# Fitting a nanobody to the reductase component of p-hydroxyphenylacetate 3-hydroxylase

A glutamate projects from a short helix, beside a strand bearing two arginines. This is the site a nanobody faces on its target, the reductase component of p-hydroxyphenylacetate 3-hydroxylase from Pseudomonadota.

Target sequence: MFEPSPERFRAALGRFATGVTIVTARAADGAPVGLTANSFNSVSLEPPLVLWSLALRSRALPVFESAAHYAIHVLGVTQQALAQRFASRQADRWAGVAWTPNADGVPLLPDCAAVFECRSRSRYVEGDHVILVAEVLRCRHDGTASPLLYHGGRFYTEHPL

Starting nanobody: QVQLQESGGGLVQSGGSLRLSCAASRNGNVLGTMGWYRQAPGNQRELVASISLSRITNYVDSVKGRFTISRDIAENTVYLQMNSLNPEDTAVYYCKGDTIYNGEKYAYWGKGTQVTVSS

Folding the sequences together gives this model.
């Protein structure tokens, strides 16, 4: 019998390699907010929908529960340090980070493998997370960027078979 | 569509307590900020207390220290504990919840529950 203890469940989840994203928004006071997430997934092509999930205890929840717009950045291999920065508890995560606002005021990070500019569509609480569904208003990608991958608690990039 | 159902109102003597509950339907887009409003005869509906999905609370000054708002996110329910009630608290109390759908805010209201505080 293989009960999903927290340790067993996390170990099993870790066998699923993911990309790494940074999700960004603007707080009510105008400050940029961002966090690293690996829960990104596609939902629909028509309409163009994506999802990600956020822990209910996250300090970012107040921003994302009220944000009408946000952006999801798929990171390339050269951006491991950026991923670690936005996963950390560092108080000054944005010091020295280049960004520009999009048409909706959302911070965009440069040099990413892909960017999805999103309008918040709906959200669903399940267990200790909220699932956030968004419509993609604009997207772009860089076909030359090798992806930043996360597997077994470590970072990797692709190696062709 | 979100439906809100209040309960817990009634008649209570001055100095007493009541606990209001508001359950929102569980199938659909989760409510962000939920709250309680009240309306006494001849008055406009006024905010009493609100609580966000992040559990950030706000209270009107006249109830601070006497009323406490809380929520059970898993049960999609908000509560208002009302202590040290006085006749001026007599009103119909309405539950409100809001959400975002397609970038726009929507508000939903309950039908209200009567609170009567006698001397």
């Amino acid at each position: 019998m293989f009960e999903p203890s927290p340790e067993r469940f996390r170990a099993a989840l870790g066998r699923f390699a993911t990309g790494v994203t940074i999700v960004t928004a603007r707080a009510a006071d105008g400050a940029p907010v961002g966090l690293t997430a690996n829960s990104f997934n596609s939902v629909s092509l028509e309409p163009p929908l994506v999802l990600w999930s956020l822990a209910l205890r996250s300090r970012a929840l107040p921003v994302f529960e009220s944000a009408a717009h946000y952006a999801i950045h798929v990171l390339g291999v050269t951006q491991q340090a950026l991923a670690q920065r936005f996963a950390s508890r560092q108080a000054d995560r944005w010091a020295g980070v280049a960004w520009t606002p999009n048409a909706d005021g959302v911070p965009l990070l440069p040099d990413c493998a892909a960017v999805f500019e999103c309008r918040s569509r709906s959200r669903y609480v399940e267990g200790d997370h909220v699932i956030l569904v968004a419509e993609v208003l604009r997207c772009r990608h860089d076909g030359t960027a090798s992806p930043l991958l996360y597997h077994g608690g470590r970072f990797y990039t692709e190696h062709p078979l | 569509q979100v439906q809100l159902q209040e309960s817990g109102g009634g008649l209570v003597q001055s100095g007493g307590s009541l606990r209001l509950s508001c359950a929102a339907s569980r199938n659909g887009n989760v409510l962000g900020t939920m709250g309680w409003y009240r309306q006494a005869p001849g008055n406009q509906r006024e905010l009493v207390a609100s609580i966000s999905l992040s559990r950030i609370t706000n209270y009107v000054d006249s109830v601070k220290g006497r009323f406490t708002i809380s929520r059970d996110i898993a049960e999609n329910t908000v509560y208002l504990q009302m202590n040290s009630l006085n006749p001026e608290d007599t009103a119909v109390y309405y539950c409100k919840g809001d959400t975002i759908y397609n970038g726009e805010k929507y508000a939903y209201w309950g039908k209200g529950t009567q609170v009567t505080v006698s001397s």

All structures and outcomes here are computed rather than measured, and real binding may differ. Numbering is sequential along each chain and follows no antibody scheme.

Initially, the binder's CDR2 loop meets the target helix at E65, while CDR1 and CDR3 lie along target strand residues S120 to V125. Each variant makes substitutions in the baseline, the best binder so far.

## The loops around the helix

Had the binder carried L to F at position 31 and I to A at position 100, would it hold the target more firmly?

Prediction: No, less firmly. Binder residue 31 only grazes target R123 either way. Alanine gives up the contact I100 makes with target S66, and binder L53 leaves target L61, although binder Y101 gains a hydrogen bond to target R121. Lost packing is a plausible cause, but neither substitution is tested alone.

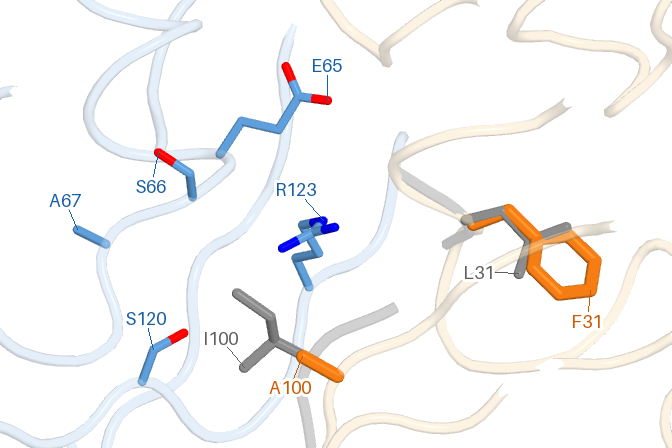
I to A at position 100 and L to F at position 31, with old side chains gray, new ones orange, and target residues including S66 and R123 blue. Each close-up shows one of several predicted models, with close polar atoms joined by dashes; the description keeps to bonds found in a majority of the models.

Are S to T at position 52 and I to L at position 100 likely to strengthen binding?

Prediction: Yes, likely. Binder residue 52 still only brushes target E65, and residue 100 still rests on target S66, so the contacts do not explain the gain. Both substitutions enter the baseline.

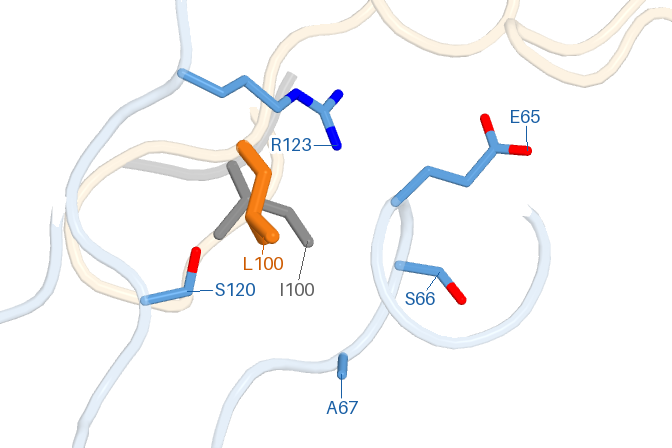
I to L at position 100, near target E65, S66 and R123.

Do L to F at position 53 and Y to N at position 101 leave the target more firmly bound than the baseline does?

Prediction: No, far less firmly. In the baseline, binder L53 lies against target E65, and binder Y101 against target R121 and S122. The variant cannot be placed reliably. Added bulk at 53, the lost ring at 101, or both could be responsible.

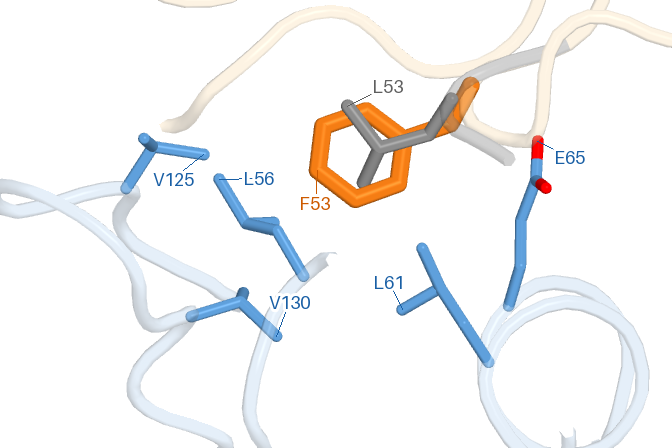
L to F at position 53, among target L56, L61, E65 and V125.

## Along the strand

With Y to R at position 101, would the binder hold on more tightly?

Prediction: No, less tightly. Tyrosine lies against target R121 and S122, whereas arginine merely skims S120 and R121. The ring probably supplies useful packing, and a positive charge may be unwelcome beside target R121.

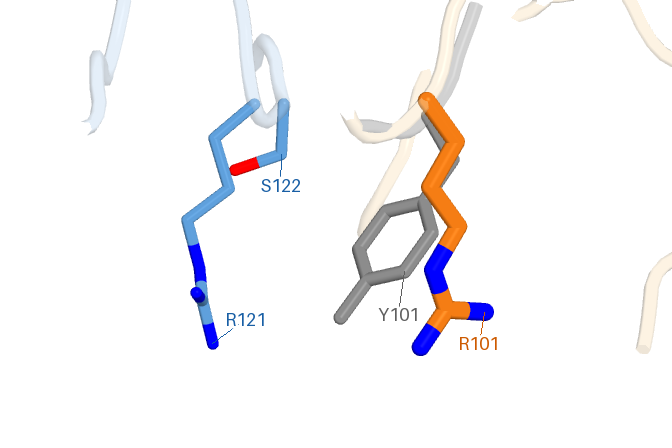
Y to R at position 101, beside target R121 and S122.

Should V to Y at position 30 and N to E at position 102 strengthen binding?

Prediction: No, they probably weaken it. Binder Y30 keeps valine's contacts with target R123 and V125 and adds a hydrogen bond. Binder E102 adds a salt bridge to target R121 and a backbone bond to S120. These contacts leave the loss unexplained: more interactions need not mean a better design.

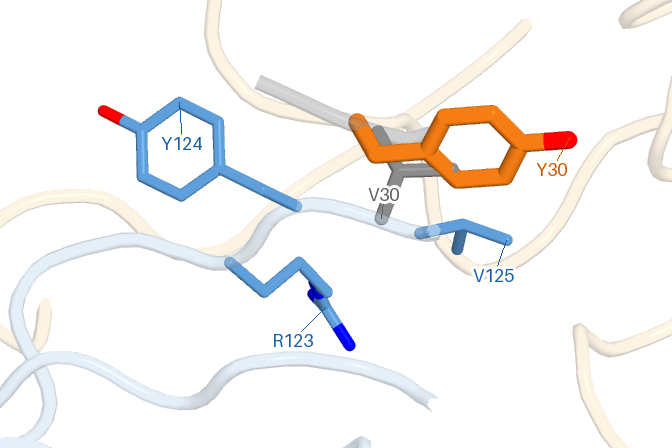
V to Y at position 30, beside target R123, Y124 and V125.

Is the target held more firmly after V to L at position 30 and N to D at position 102?

Prediction: No, less firmly. Binder L30 loses valine's backbone hydrogen bond to target R123 and its packing against R123 and V125. Binder I73 also leaves target V125, while binder D102 keeps the backbone bond to target R121. This suggests a poorer fit at 30, although both this variant and the previous one put an acid at 102.

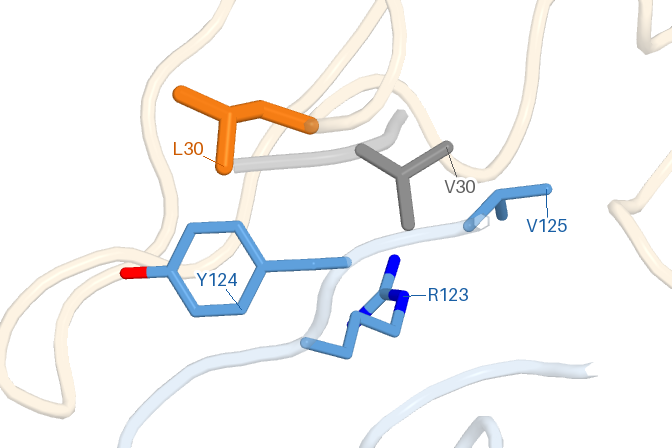
V to L at position 30, beside target R123, Y124 and V125.

## Where CDR2 and CDR1 meet the target

Had the binder carried L to N at position 53, would its grip be firmer?

Prediction: No, far weaker. Leucine packs against target E65 and hydrogen-bonds to it through the backbone. With asparagine, no dependable binding arrangement emerges. The two side chains are similar in size, so this lone substitution suggests that the position needs a nonpolar surface.

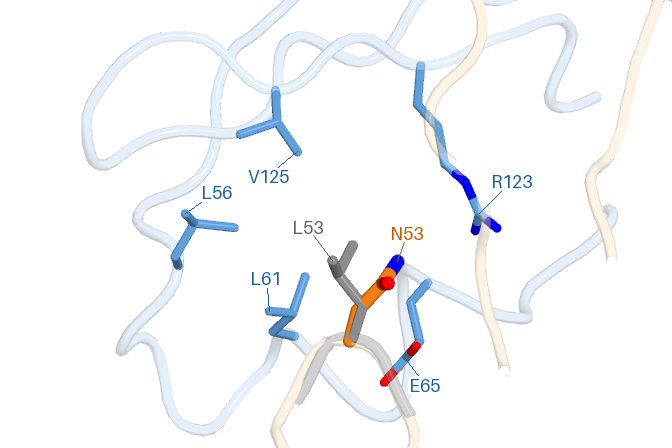
L to N at position 53, with the variant laid onto the earlier pose near target L61, E65 and V125.

Are N to T at position 29 and S to I at position 54 likely to improve binding?

Prediction: No, they probably weaken it greatly. In the baseline, binder N29 hydrogen-bonds to the backbone of target R123, and binder S54 bonds to target E65 while touching L61 and P62. The variant's placement is uncertain. Isoleucine lacks serine's hydroxyl, which may matter, but the two effects cannot be separated.

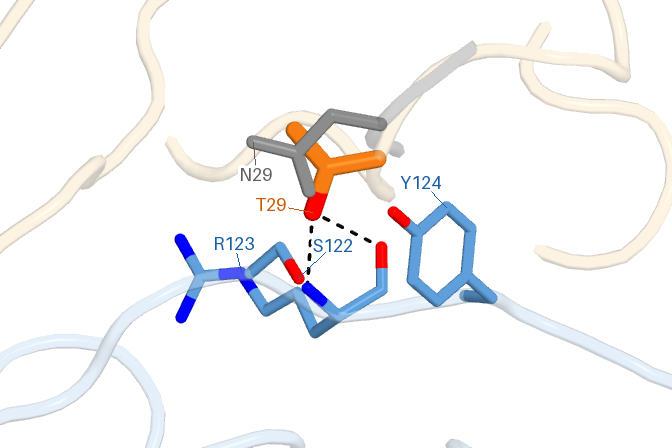
N to T at position 29, beside target S122, R123 and Y124.

Do V to F at position 30 and G to M at position 103 secure the target better than the baseline does?

Prediction: No, much less well. Binder F30 trades target R123 and V125 for Y124, and binder M103 trades a backbone bond with target S120 for contact with R119. Binder N29 moves to target V125 and E126, and binder I56 leaves target P62. The larger side chains may push the loops out of place.

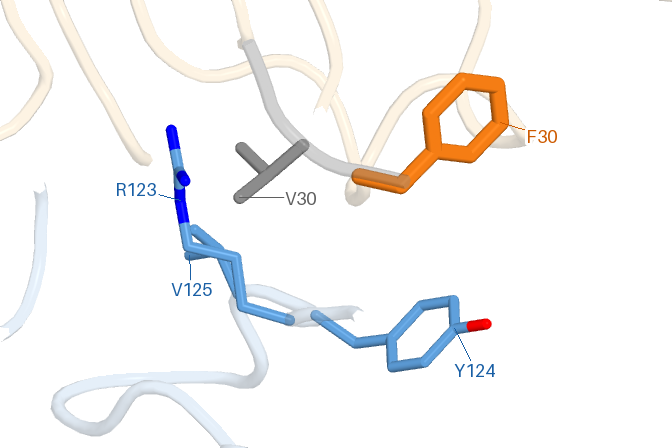
V to F at position 30, beside target R123, Y124 and V125.

## Between helix and strand

With G to I at position 32, would the binder hold on more firmly?

Prediction: Yes, far more firmly. Glycine makes no lasting contact, whereas isoleucine nestles against target E65, S66 and R123. New hydrogen bonds join binder N29 and T99 to target R123, and binder T52 to target E65. Even charged residues have nonpolar stems, and isoleucine probably fills a gap between them. The substitution joins the baseline.

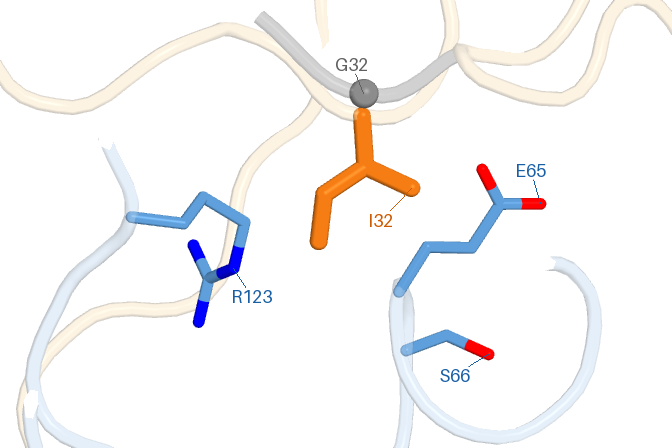
G to I at position 32, among target E65, S66 and R123.

Are M to R at position 34 and T to Q at position 99 likely to strengthen binding?

Prediction: Yes, likely. Neither new side chain touches the target steadily, and position 99 loses its bond to target R123. Binder N29 shifts from target S122 and R123 to V125, where it packs and forms backbone hydrogen bonds. The benefit may be indirect, although a similar shift accompanies the loss seen with binder F30 and M103. Both substitutions are carried forward.

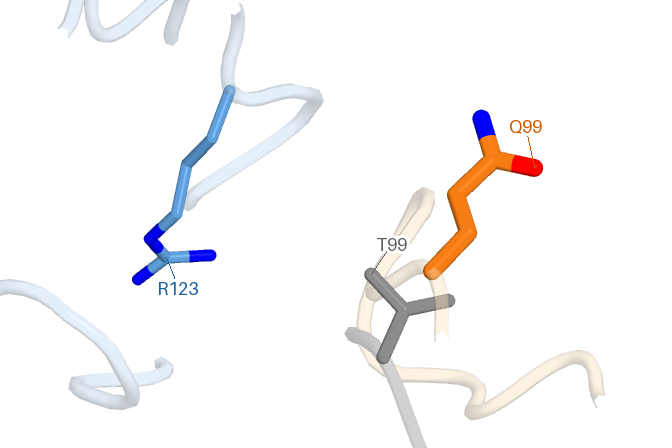
T to Q at position 99, near target R123.

Do I to N at position 32 and L to T at position 100 leave the target more firmly bound?

Prediction: No, far less firmly. Binder I32 packs against target E65 and R123, and binder L100 against target S66. Their polar replacements only graze the strand's arginines. Losing nonpolar contact with the helix is a likely reason.

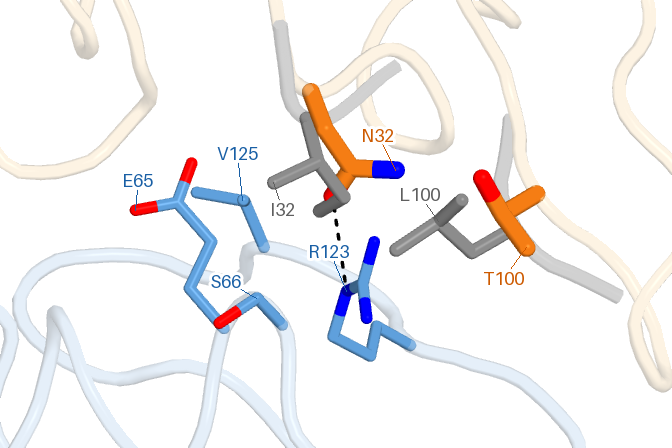
L to T at position 100 and I to N at position 32, near target E65, S66 and R123.

## The nonpolar patch and the strand's edge

Had the binder carried L to M at position 53 and Y to H at position 101, would it grip more tightly?

Prediction: No, far less tightly. Binder L53 now sits against target L56, L61, V125 and V130, and methionine exchanges the L61 contact for E65. Binder H101 bonds to the backbone of target R121 but lacks tyrosine's packing, and binder I32 leaves target E65. Even conservative substitutions seem able to spoil the fit.

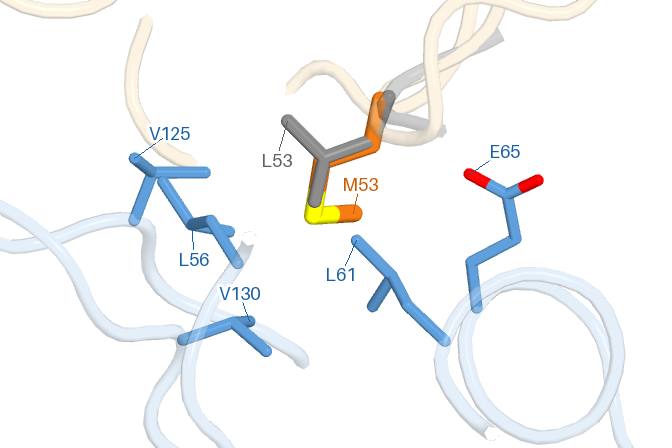
L to M at position 53, among target L56, L61, V125 and V130.

Should N to F at position 29 and L to K at position 100 improve binding?

Prediction: No, they probably weaken it greatly. Binder F29 touches target Y124 but loses asparagine's hydrogen bonds to V125 and E126. Binder K100 leaves target S66 for the strand, bringing its positive charge near target R123. The lost bonds and repulsion may outweigh the new backbone bonds along CDR3.

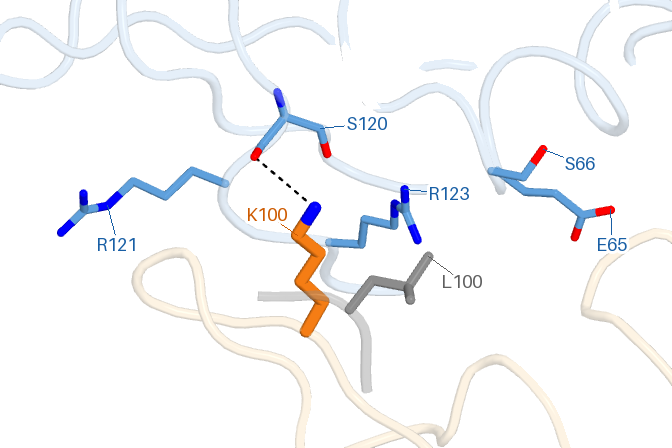
L to K at position 100, near target S66, R121 and R123.

Is the target held more firmly after N to S at position 29 and I to G at position 32?

Prediction: No, far less firmly. Binder S29 and V30 slip back toward target R123. Glycine loses isoleucine's packing, binder T52 loses its bond to target E65, and binder L53 leaves target L56. Given the earlier gain from isoleucine alone, its removal probably explains much of the loss.

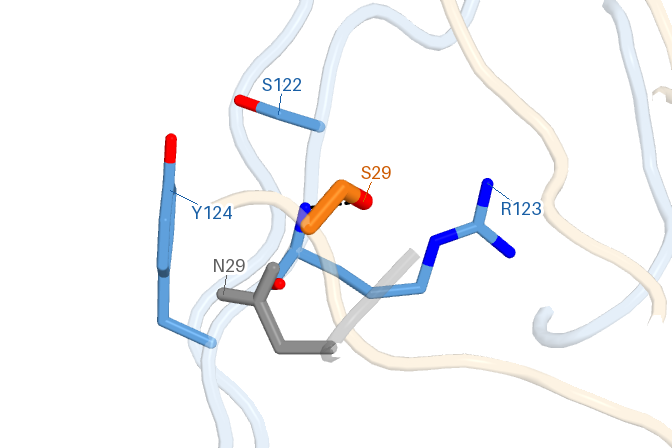
N to S at position 29, with the old binder laid onto the new pose beside target S122, R123 and Y124.

## The whole interface

The best design combines S to T at position 52, I to L at 100, G to I at 32, M to R at 34 and T to Q at 99. It is predicted to bind far better than the starting nanobody, with a confidently modelled interface.

Final sequence: QVQLQESGGGLVQSGGSLRLSCAASRNGNVLITRGWYRQAPGNQRELVASITLSRITNYVDSVKGRFTISRDIAENTVYLQMNSLNPEDTAVYYCKGDQLYNGEKYAYWGKGTQVTVSS

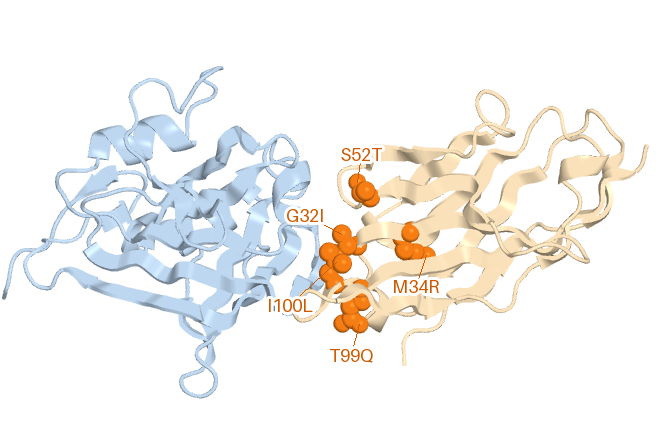
The final complex, with the target pale blue, the binder pale orange and side chains that differ from the start as orange spheres.

The predictions favor branched nonpolar side chains on the binder: I32 between target E65 and R123, L53 on the patch around target L61 and V125, and L100 against target S66. Around these, the favored design uses small hydroxyl residues, T52 and S54, to hydrogen-bond to target E65. Binder Y101 lays its ring against target R121 and S122, while binder N29 and N102 bond to the strand's backbone.

The predictions disfavor glycine at binder position 32, asparagine at 53 and arginine at 101. With less certainty, because the evidence comes from paired substitutions, they also argue against a polar residue at 32, larger side chains at 30, small or positively charged ones at 100, and acids at 102.